An exposed β-strand poses an awkward chemical problem. A binder that pairs with it must replace the hydrogen bonds the strand makes to water while accommodating the charged and nonpolar side chains around it. Here the strand belongs to a blue (type 1) copper domain-containing protein from Xanthomonadales, and the binder is a 70-residue miniprotein. All structures and outcomes below are computed predictions rather than measurements.

Target sequence: MPFPSARIALFACALACSGGSGGALAAVHVVTANPDMTFTPATLTIHQYDIVRFVNGGGLHNVRADDGSFVCALDCNLHTAPSAQPWQVSRQFNRLGTLGYYCEQHGDTSSGMRGTIIVIDRVFVDGFDSAGD

Starting binder: QSELDRLERIIVQNLNEFKDAEMNFIIVKDKDGNLYATIQMTYDDGSVYRYTYKILDDDTLELLDEKRIK

In silico complex, binder last:
């Protein structure tokens, strides 16, 4: 549904809210950067439009996507260098497919401290698309 | 599950992101308990905007700042 005027539009109701008690809402998944230079879970499968919260659980870390789509630590803009602070950043993943990422301190595009997000198609529950009609 | 999960869902529900924009965001709380979200949107045309919103008690977002980064 196109919004009428503001960027803060009456947004989510058409797509995510057409299901029962809000079960169509984006799920939140947590990926933790660990002191042992790993991400937990190392491979995470999510549905399209789900949210991943990247959390620094200890050590000097950031998260950088292999395709350059994001780099984050204290923020995703000016303070993206690896940081030992307990930062948290969230991202909604809309593109289907597999995205690798890594900590720039302890990894690179092919080795070291790496993780993988796998984004699969969102399957609608029966009645979601037809609930309003 | 948690209050943070709920707030993150509020962010994505109030901002139409499945179209042509990719979103990263951070939620912070000040010492008075006010909640804010800093959001970075990358649009299909390659433009990038940073927004600061206040998250209000009725779960709506009040835009406080908007800046084009790219």
């Amino acid at each position: 549904m196109p919004f009428p005027s503001a960027r803060i539009a009456l947004f989510a109701c058409a797509l995510a809210c057409s299901g029962g008690s809000g079960g169509a809402l984006a799920a939140v998944h947590v990926v933790t950067a660990n002191p042992d230079m790993t991400f937990t879970p190392a491979t995470l499968t999510i549905h399209q439009y789900d949210i991943v919260r990247f959390v620094n659980g200890g050590g000097l870390h950031n998260v950088r996507a292999d395709d350059g789509s994001f780099v984050c630590a204290l923020d995703c803009n000016l303070h993206t260098a690896p940081s030992a602070q307990p930062w948290q950043v969230s991202r909604q993943f809309n593109r289907l497919g597999t995205l690798g990422y890594y900590c720039e301190q302890h990894g690179d595009t092919s080795s070291g401290m790496r993780g993988t997000i796998i984004v699969i198609d969102r399957v609608f529950v029966d009645g979601f698309d037809s609930a309003g009609d | 599950q948690s209050e943070l999960d709920r707030l993150e869902r509020i962010i994505v529900q109030n901002l139409n992101e499945f179209k042509d924009a990719e979103m990263n965001f951070i939620i912070v709380k000040d010492k008075d308990g006010n909640l804010y979200a800093t959001i970075q949107m990358t649009y299909d045309d390659g433009s990038v905007y940073r927004y600061t919103y206040k998250i209000l008690d009725d779960d709506t977002l009040e835009l406080l700042d908007e800046k084009r980064i790219k």

At the start, Met23 and Phe25 in the binder's first strand pair with the backbone of target Gln92 and Ser90, and binder Glu22 forms a salt bridge to target Arg91. The binder's helix covers target Val28 and Ile51, offering Asp5 and Glu8 to target Arg53. Each trial makes three swaps in the working design, the best sequence so far, so a single swap can rarely be given the credit or blame.

Trial 1 changes Asp5 to Glu, Asn14 to His and Tyr43 to Gly. Predicted association with the target is on par with the working design. The longer Glu5 still rests on target Val28 but gives up the salt bridge to Arg53, while positions 14 and 43 have little or no contact before or after. The binder shifts, packing Glu8 against target Ser90 and pairing Glu22 with target Arg95, which may offset the loss. The swaps are not kept.

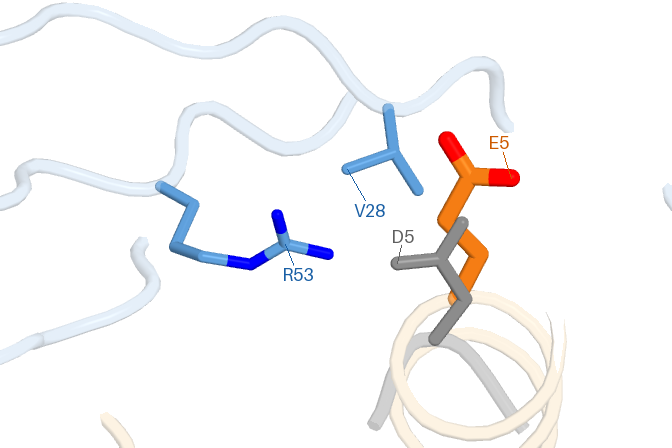
Asp5 to Glu is shown near target Val28 and Arg53, with the old side chain gray, the new one orange and target residues blue. Only one of the repeated predictions is pictured each time, with dashes for its possible hydrogen bonds; the description keeps to bonds found in a majority of the models.

Trial 2 changes Arg9 to Met, Leu15 to Gly and Gln40 to Met, and predicted affinity declines sharply. Binder Arg9 and Gln40 hydrogen-bond to the target backbone at Ala26 and Cys76, respectively. Neither methionine replaces these bonds: Met9 only grazes the target, and Met40 lies against target Asn77. Glycine may also weaken the helix at position 15.

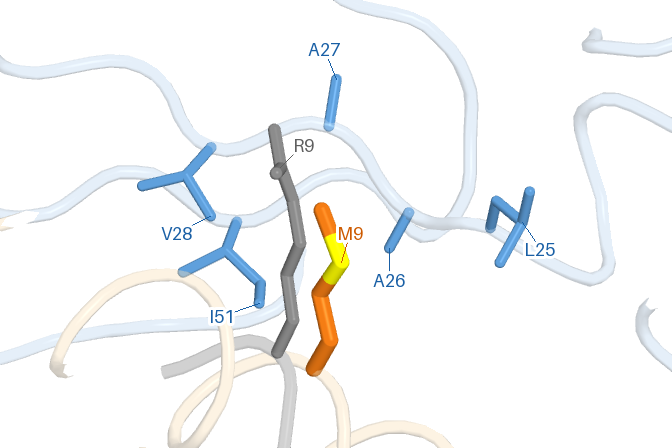
Arg9 to Met is shown near target Ala26, Val28 and Ile51.

With Asp5 to Leu, Leu15 to Arg and Glu22 to Trp installed in trial 3, the binder is expected to prove far inferior. The swaps remove the acids that pair with target Arg53 and Arg91 and add a positive charge, plausibly a poor match for an arginine-rich surface. No reliable binding arrangement emerges, so the new contacts are unknown.

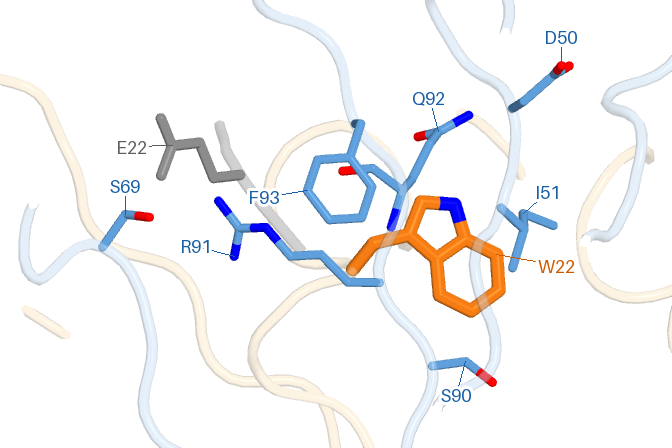
Glu22 to Trp is laid onto the earlier design's pose near target Ser69, Arg91 and Gln92.

Trial 4 combines Asp5 to Glu, Glu22 to Leu and Glu62 to Met. Predicted association is favored over the working design, and all three swaps are carried forward. Glu5 again keeps target Val28 without the Arg53 bridge. In the first strand, Leu22 trades a salt bridge for light contact with target Ser69, Arg91, Asn94 and Arg95, while position 62 has no lasting contact. The binder resettles, packing Glu8 on target Val28 and Ser90, and Phe18 on target Phe3. This packing may outweigh the lost ion pairs, which often contribute little when exposed to water.

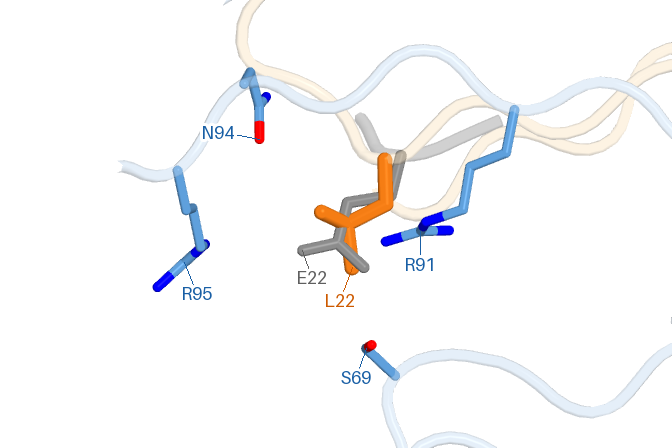
Glu22 to Leu is shown among target Ser69, Arg91, Asn94 and Arg95.

For the trial 5 variant, with Glu5 to Asp, Glu8 to Ala and Arg9 to Ile in the helix, computed affinity falls steeply. Asp5 recovers the bridge to target Arg53, but Ala8 loses both its own bridge to that arginine and the hydrogen bond to target Ser90. Ile9 meets target Val28 in place of Leu25 and the Ala26 backbone. The recovered bridge and a new bond from Asn16 to target Gln92 apparently cannot compensate.

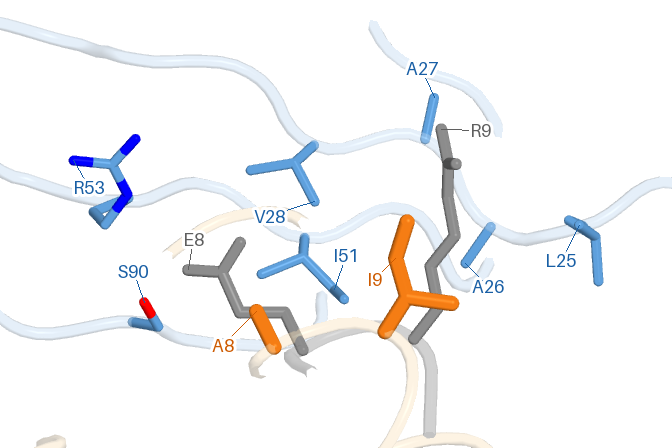
Arg9 to Ile and Glu8 to Ala are shown with target Ala26, Val28, Arg53 and Ser90.

Trial 6 installs Phe18 to Ile, Gln40 to His and Met62 to Val, giving a much poorer predicted binder. The loop residue Phe18 lies against target Pro2, Phe3 and Pro4, natural partners for an aromatic ring, and Ile18 holds none of them. His40 moves to target Asn77 and loses the Cys76 backbone bond, while Val62 only brushes target Leu10. Either loss could matter.

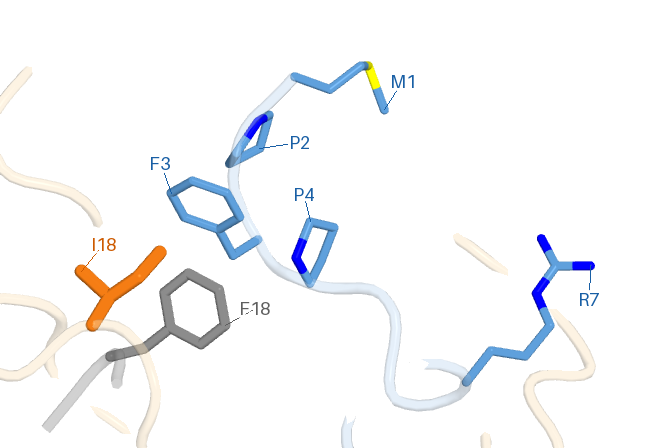
Phe18 to Ile is shown beside target Pro2, Phe3, Pro4 and Arg7.

Trial 7 changes Glu8 to His, Ala21 to Thr and Met23 to Trp. Modelled association is strongly disfavored, and the binder cannot be placed with confidence. Histidine lacks the negative charge that Glu8 offers target Arg53. Binder positions 21 and 23 bond through their backbones to target Asn94 and Gln92, and bulkier side chains might disturb that pairing.

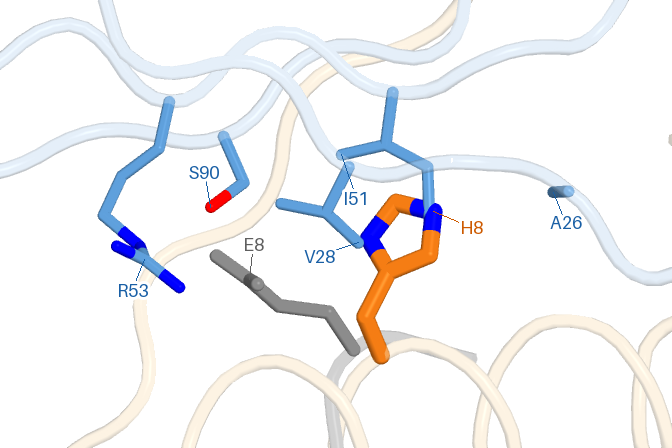
Glu8 to His is laid onto the earlier design's pose near target Val28, Arg53 and Ser90.

In trial 8, with Glu8 to Tyr, Glu17 to Gln and Tyr43 to Val, predicted affinity drops a long way. The swaps remove the charges behind two salt bridges, to target Arg53 and Arg7, along with the ring that meets target Phe3. The modelled complex is too uncertain to show what replaces them.

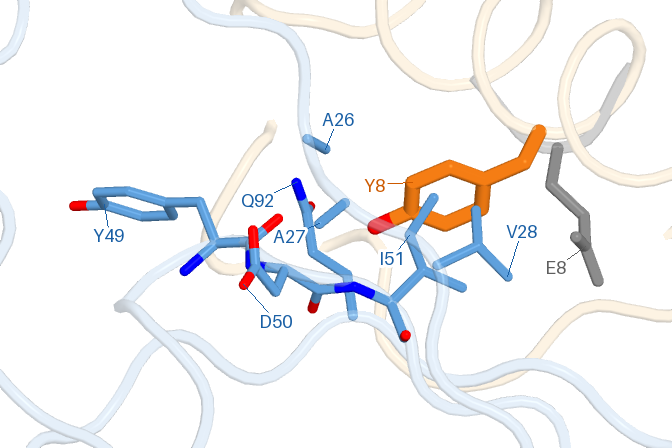
Glu8 to Tyr is laid onto the earlier design's pose near target Val28, Ile51 and Gln92.

With Glu5 to Gln, Leu15 to Tyr and Met62 to Gln, the trial 9 binder is expected to be greatly inferior. In the working design, Glu5 rests on target Val28, Leu15 rests on target Pro4, and Met62 has no stable partner. The variant finds no dependable placement. Lost charge or added bulk could be responsible, but the contacts do not settle it.

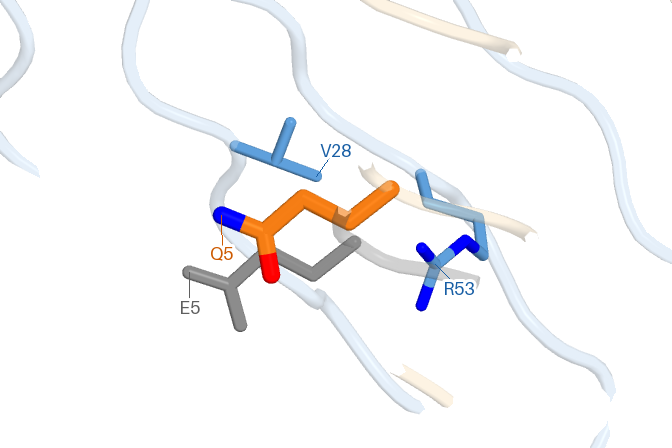
Glu5 to Gln is shown beside target Val28 and Arg53.

Trial 10 combines Glu8 to Ala, Arg9 to Ile and Gln40 to Ile. Predicted association is heavily disfavored relative to the working design, with no well-defined complex. The new side chains cannot make the polar bonds to target Arg53, Ser90, Ala26 and Cys76. The two helix swaps also occur in trial 5, which casts suspicion on that pair without separating them.

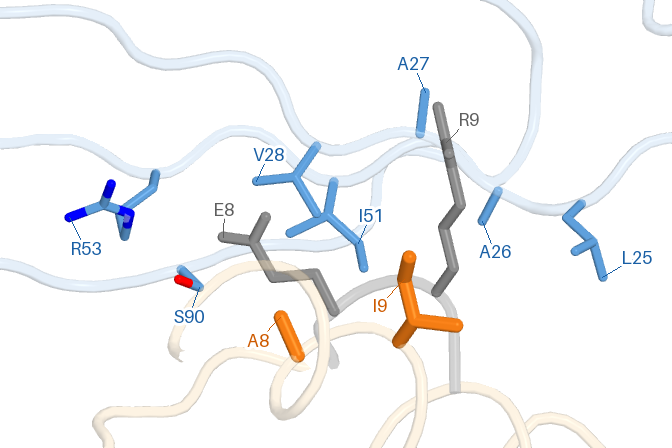
Arg9 to Ile and Glu8 to Ala are shown near target Leu25, Ala26, Arg53 and Ser90.

Trial 11 changes Glu5 to Lys, Tyr49 to Arg and Tyr51 to Arg, and computed affinity declines greatly. The two tyrosines of the binder's third strand pack against target Phe3 and Pro4, whereas the arginines find no lasting partners. Binder Phe18 and Tyr43 also leave target Phe3. Lys5 keeps target Val28 but puts positive charge near Arg53, so repulsion may add to the lost packing.

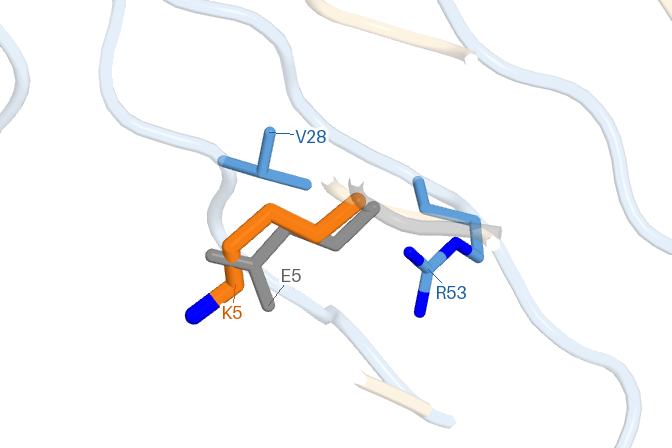
Glu5 to Lys is shown near target Val28 and Arg53, with the old binder laid onto the new pose.

With Leu22 to Trp, Gln40 to Phe and Leu63 to Ile installed in trial 12, the binder is predicted to be far weaker. Both rings find partners, Trp22 on target Ser69, Arg91 and Arg95, and Phe40 on target Asp75, Cys76 and Asn77. However, the bond to the target's Cys76 backbone disappears, position 63 leaves target Ser5, and the shifted binder loses the backbone bonds from Lys19 and Asp20 to target Asn94. Large rings may gain local packing at the expense of the overall fit.

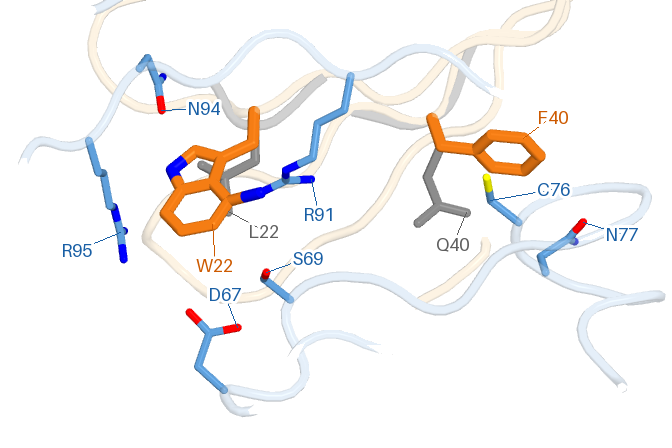
Leu22 to Trp and Gln40 to Phe are shown near target Cys76, Asn77, Arg91 and Arg95, with the old binder laid onto the new pose.

Trial 13 changes Asn16 to Arg, Asn24 to Ser and Gln40 to Ile. Computed association is favored over the working design, and all three swaps are kept. Position 16 has no persistent contact either way. The smaller Ser24 still meets target Cys76 and hydrogen-bonds to Arg91, though it no longer packs against that arginine. In the second strand, Ile40 exchanges the hydrogen bond to the target backbone for packing across Cys76 and Asn77. Binder Arg50 gains a bond to target Asn77, while Tyr43 leaves target Phe3. A closer fit to the target's Cys76 loop may explain the gain. Ile40 also appears in trial 10, a reminder that a swap can be masked by its companions.

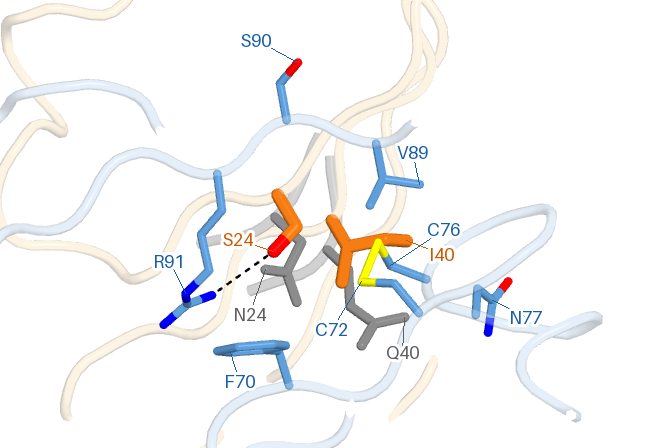
Asn24 to Ser and Gln40 to Ile are shown with target Cys76, Asn77 and Arg91.

For the trial 14 variant, with Glu8 to Ala, Lys19 to Arg and Leu22 to Asp, predicted affinity falls sharply. Arg19 preserves the loop's contacts with target Tyr49 and Asn94. Asp22 gains a salt bridge to target Arg91, but Ser24 loses its hydrogen bond there. Ala8 again gives up target Arg53 and Ser90, a likely cost given the earlier trials that replace this glutamate.

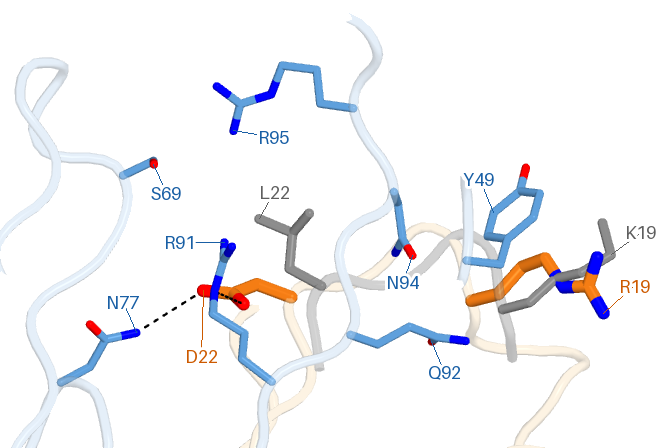
Lys19 to Arg and Leu22 to Asp are shown with target Tyr49, Arg91, Asn94 and Arg95.

Trial 15 installs Ser2 to Trp, Lys19 to Tyr and Tyr51 to Glu, and the binder is expected to prove much inferior. Trp2 loses a faint contact with target Arg53, while Tyr19 retains the loop contacts and adds a hydrogen bond to target Gln92. Glu51 trades packing on target Pro4 for a salt bridge to Arg7. The binder shifts and Arg50 releases target Asn77, so the new polar contacts apparently fail to cover the losses.

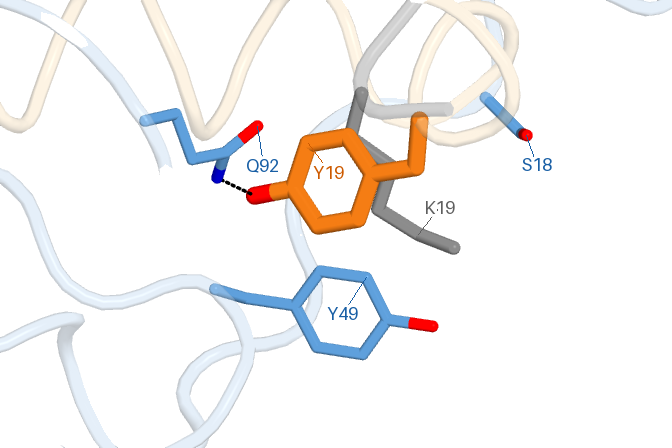
Lys19 to Tyr is shown near target Ser18, Tyr49 and Gln92.

Trial 16 changes Arg9 to Phe, Met23 to Glu and Tyr51 to Met. Predicted association is strongly disfavored, and no trustworthy complex is found. Phenylalanine cannot reproduce the bond from Arg9 to the target's Ala26 backbone, and Met51 removes the ring that lies on target Pro4. Glu23 also introduces a charge where the binder pairs with target Gln92, which might be costly to bury.

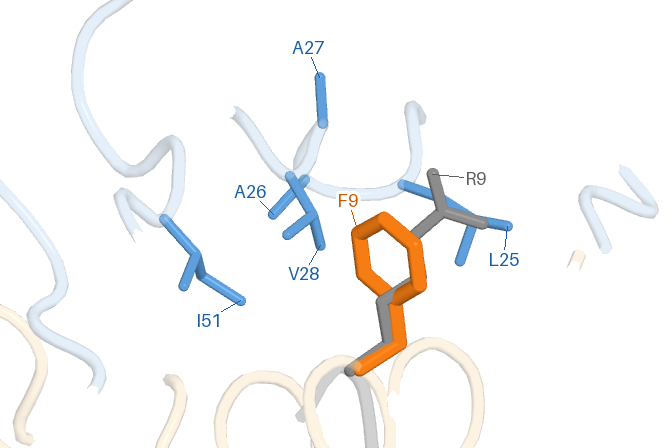
Arg9 to Phe is laid onto the earlier design's pose near target Leu25, Ala26 and Val28.

In trial 17, with Glu17 to Ile, Arg50 to Asn and Ile69 to Ser, modelled affinity declines steeply. Position 17 loses only a glancing contact with target Arg7. The other swaps converge on target Asn77: the shorter Asn50 no longer hydrogen-bonds to it, and Ser69 loses the packing that isoleucine supplies. This suggests that the contacts around that asparagine matter.

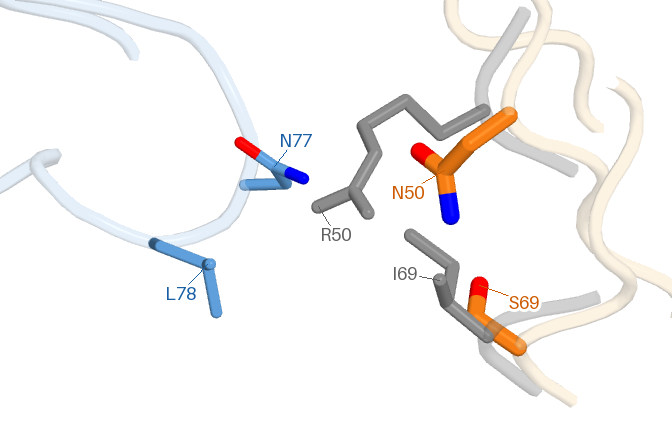
Arg50 to Asn and Ile69 to Ser are shown beside target Asn77 and Leu78.

With Glu5 to Asp, Leu22 to Asp and Glu66 to Lys in trial 18, the binder is predicted to be inferior. Asp5 adds a salt bridge to target Arg53, and Asp22 bridges to both target Arg91 and Arg95, where leucine simply rests on Arg95. Lys66 loses a slight touch on target Pro2. The contacts alone do not explain the decline, although the cost of stripping water from short acids, or the accompanying shift of the binder, may contribute.

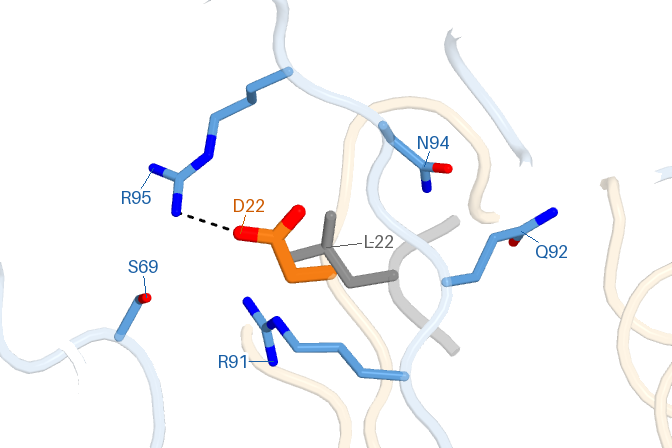
Leu22 to Asp is shown among target Ser69, Arg91 and Arg95.

Trial 19 changes Val12 to Ala, Phe25 to Tyr and Ile40 to Leu. Computed association is greatly disfavored, leaving the binder's position unresolved. Alanine shortens the side chain that covers target Ile51 and Gln92, tyrosine adds a hydroxyl to the ring beside target Ser90, and leucine moves the branch that meets target Cys76 and Asn77. These modest changes may spoil a close fit, though their shares are unknown.

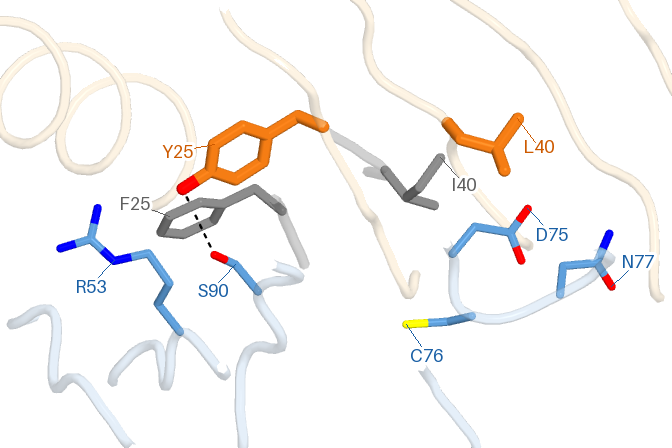
Phe25 to Tyr and Ile40 to Leu are shown with target Arg53, Cys76, Asn77 and Ser90.

The best design overall comes from trial 13 and is predicted to bind far better than the start, with a confidently modelled interface. It carries Asp5 to Glu, Asn16 to Arg, Glu22 to Leu, Asn24 to Ser, Gln40 to Ile and Glu62 to Met.

Final binder: QSELERLERIIVQNLREFKDALMSFIIVKDKDGNLYATIIMTYDDGSVYRYTYKILDDDTLMLLDEKRIK

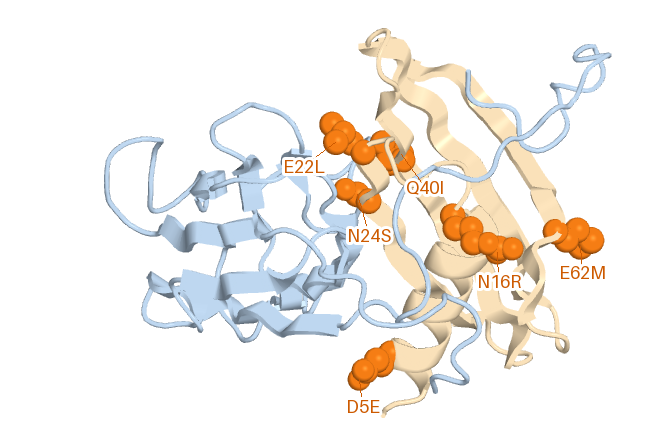
The whole final complex is shown with the target pale blue, the binder pale orange and the side chains that differ from the start as orange spheres.

Against this target, the predictions favor a binder built around backbone pairing, with Met23 and Phe25 bonded to target Gln92 and Ser90, and loop residues 19 to 21 bonded to target Asn94. On the helix, they favor glutamate at position 8 for target Arg53 and Ser90, arginine at 9 for the Ala26 backbone, glutamate at 5 over Val28, and valine at 12 over Ile51. On the sheet, they favor medium-sized aliphatic side chains, Leu22 against target Arg95 and Ile40 against target Cys76 and Asn77, with a small polar residue at 24 for target Arg91. Binder Arg50 and Ile69 complete the hold on target Asn77, and aromatic rings at binder positions 18, 49 and 51 meet the target's N-terminal segment.

The predictions disfavor combinations that remove the helix's polar anchors, replace those aromatic rings, or put large rings at positions 22 and 40. They also give no reason to pair every target arginine with an acid, since the variants that add such salt bridges fare no better and usually worse. Because every swap is tested in company, these preferences are firmer for the combinations than for any single residue.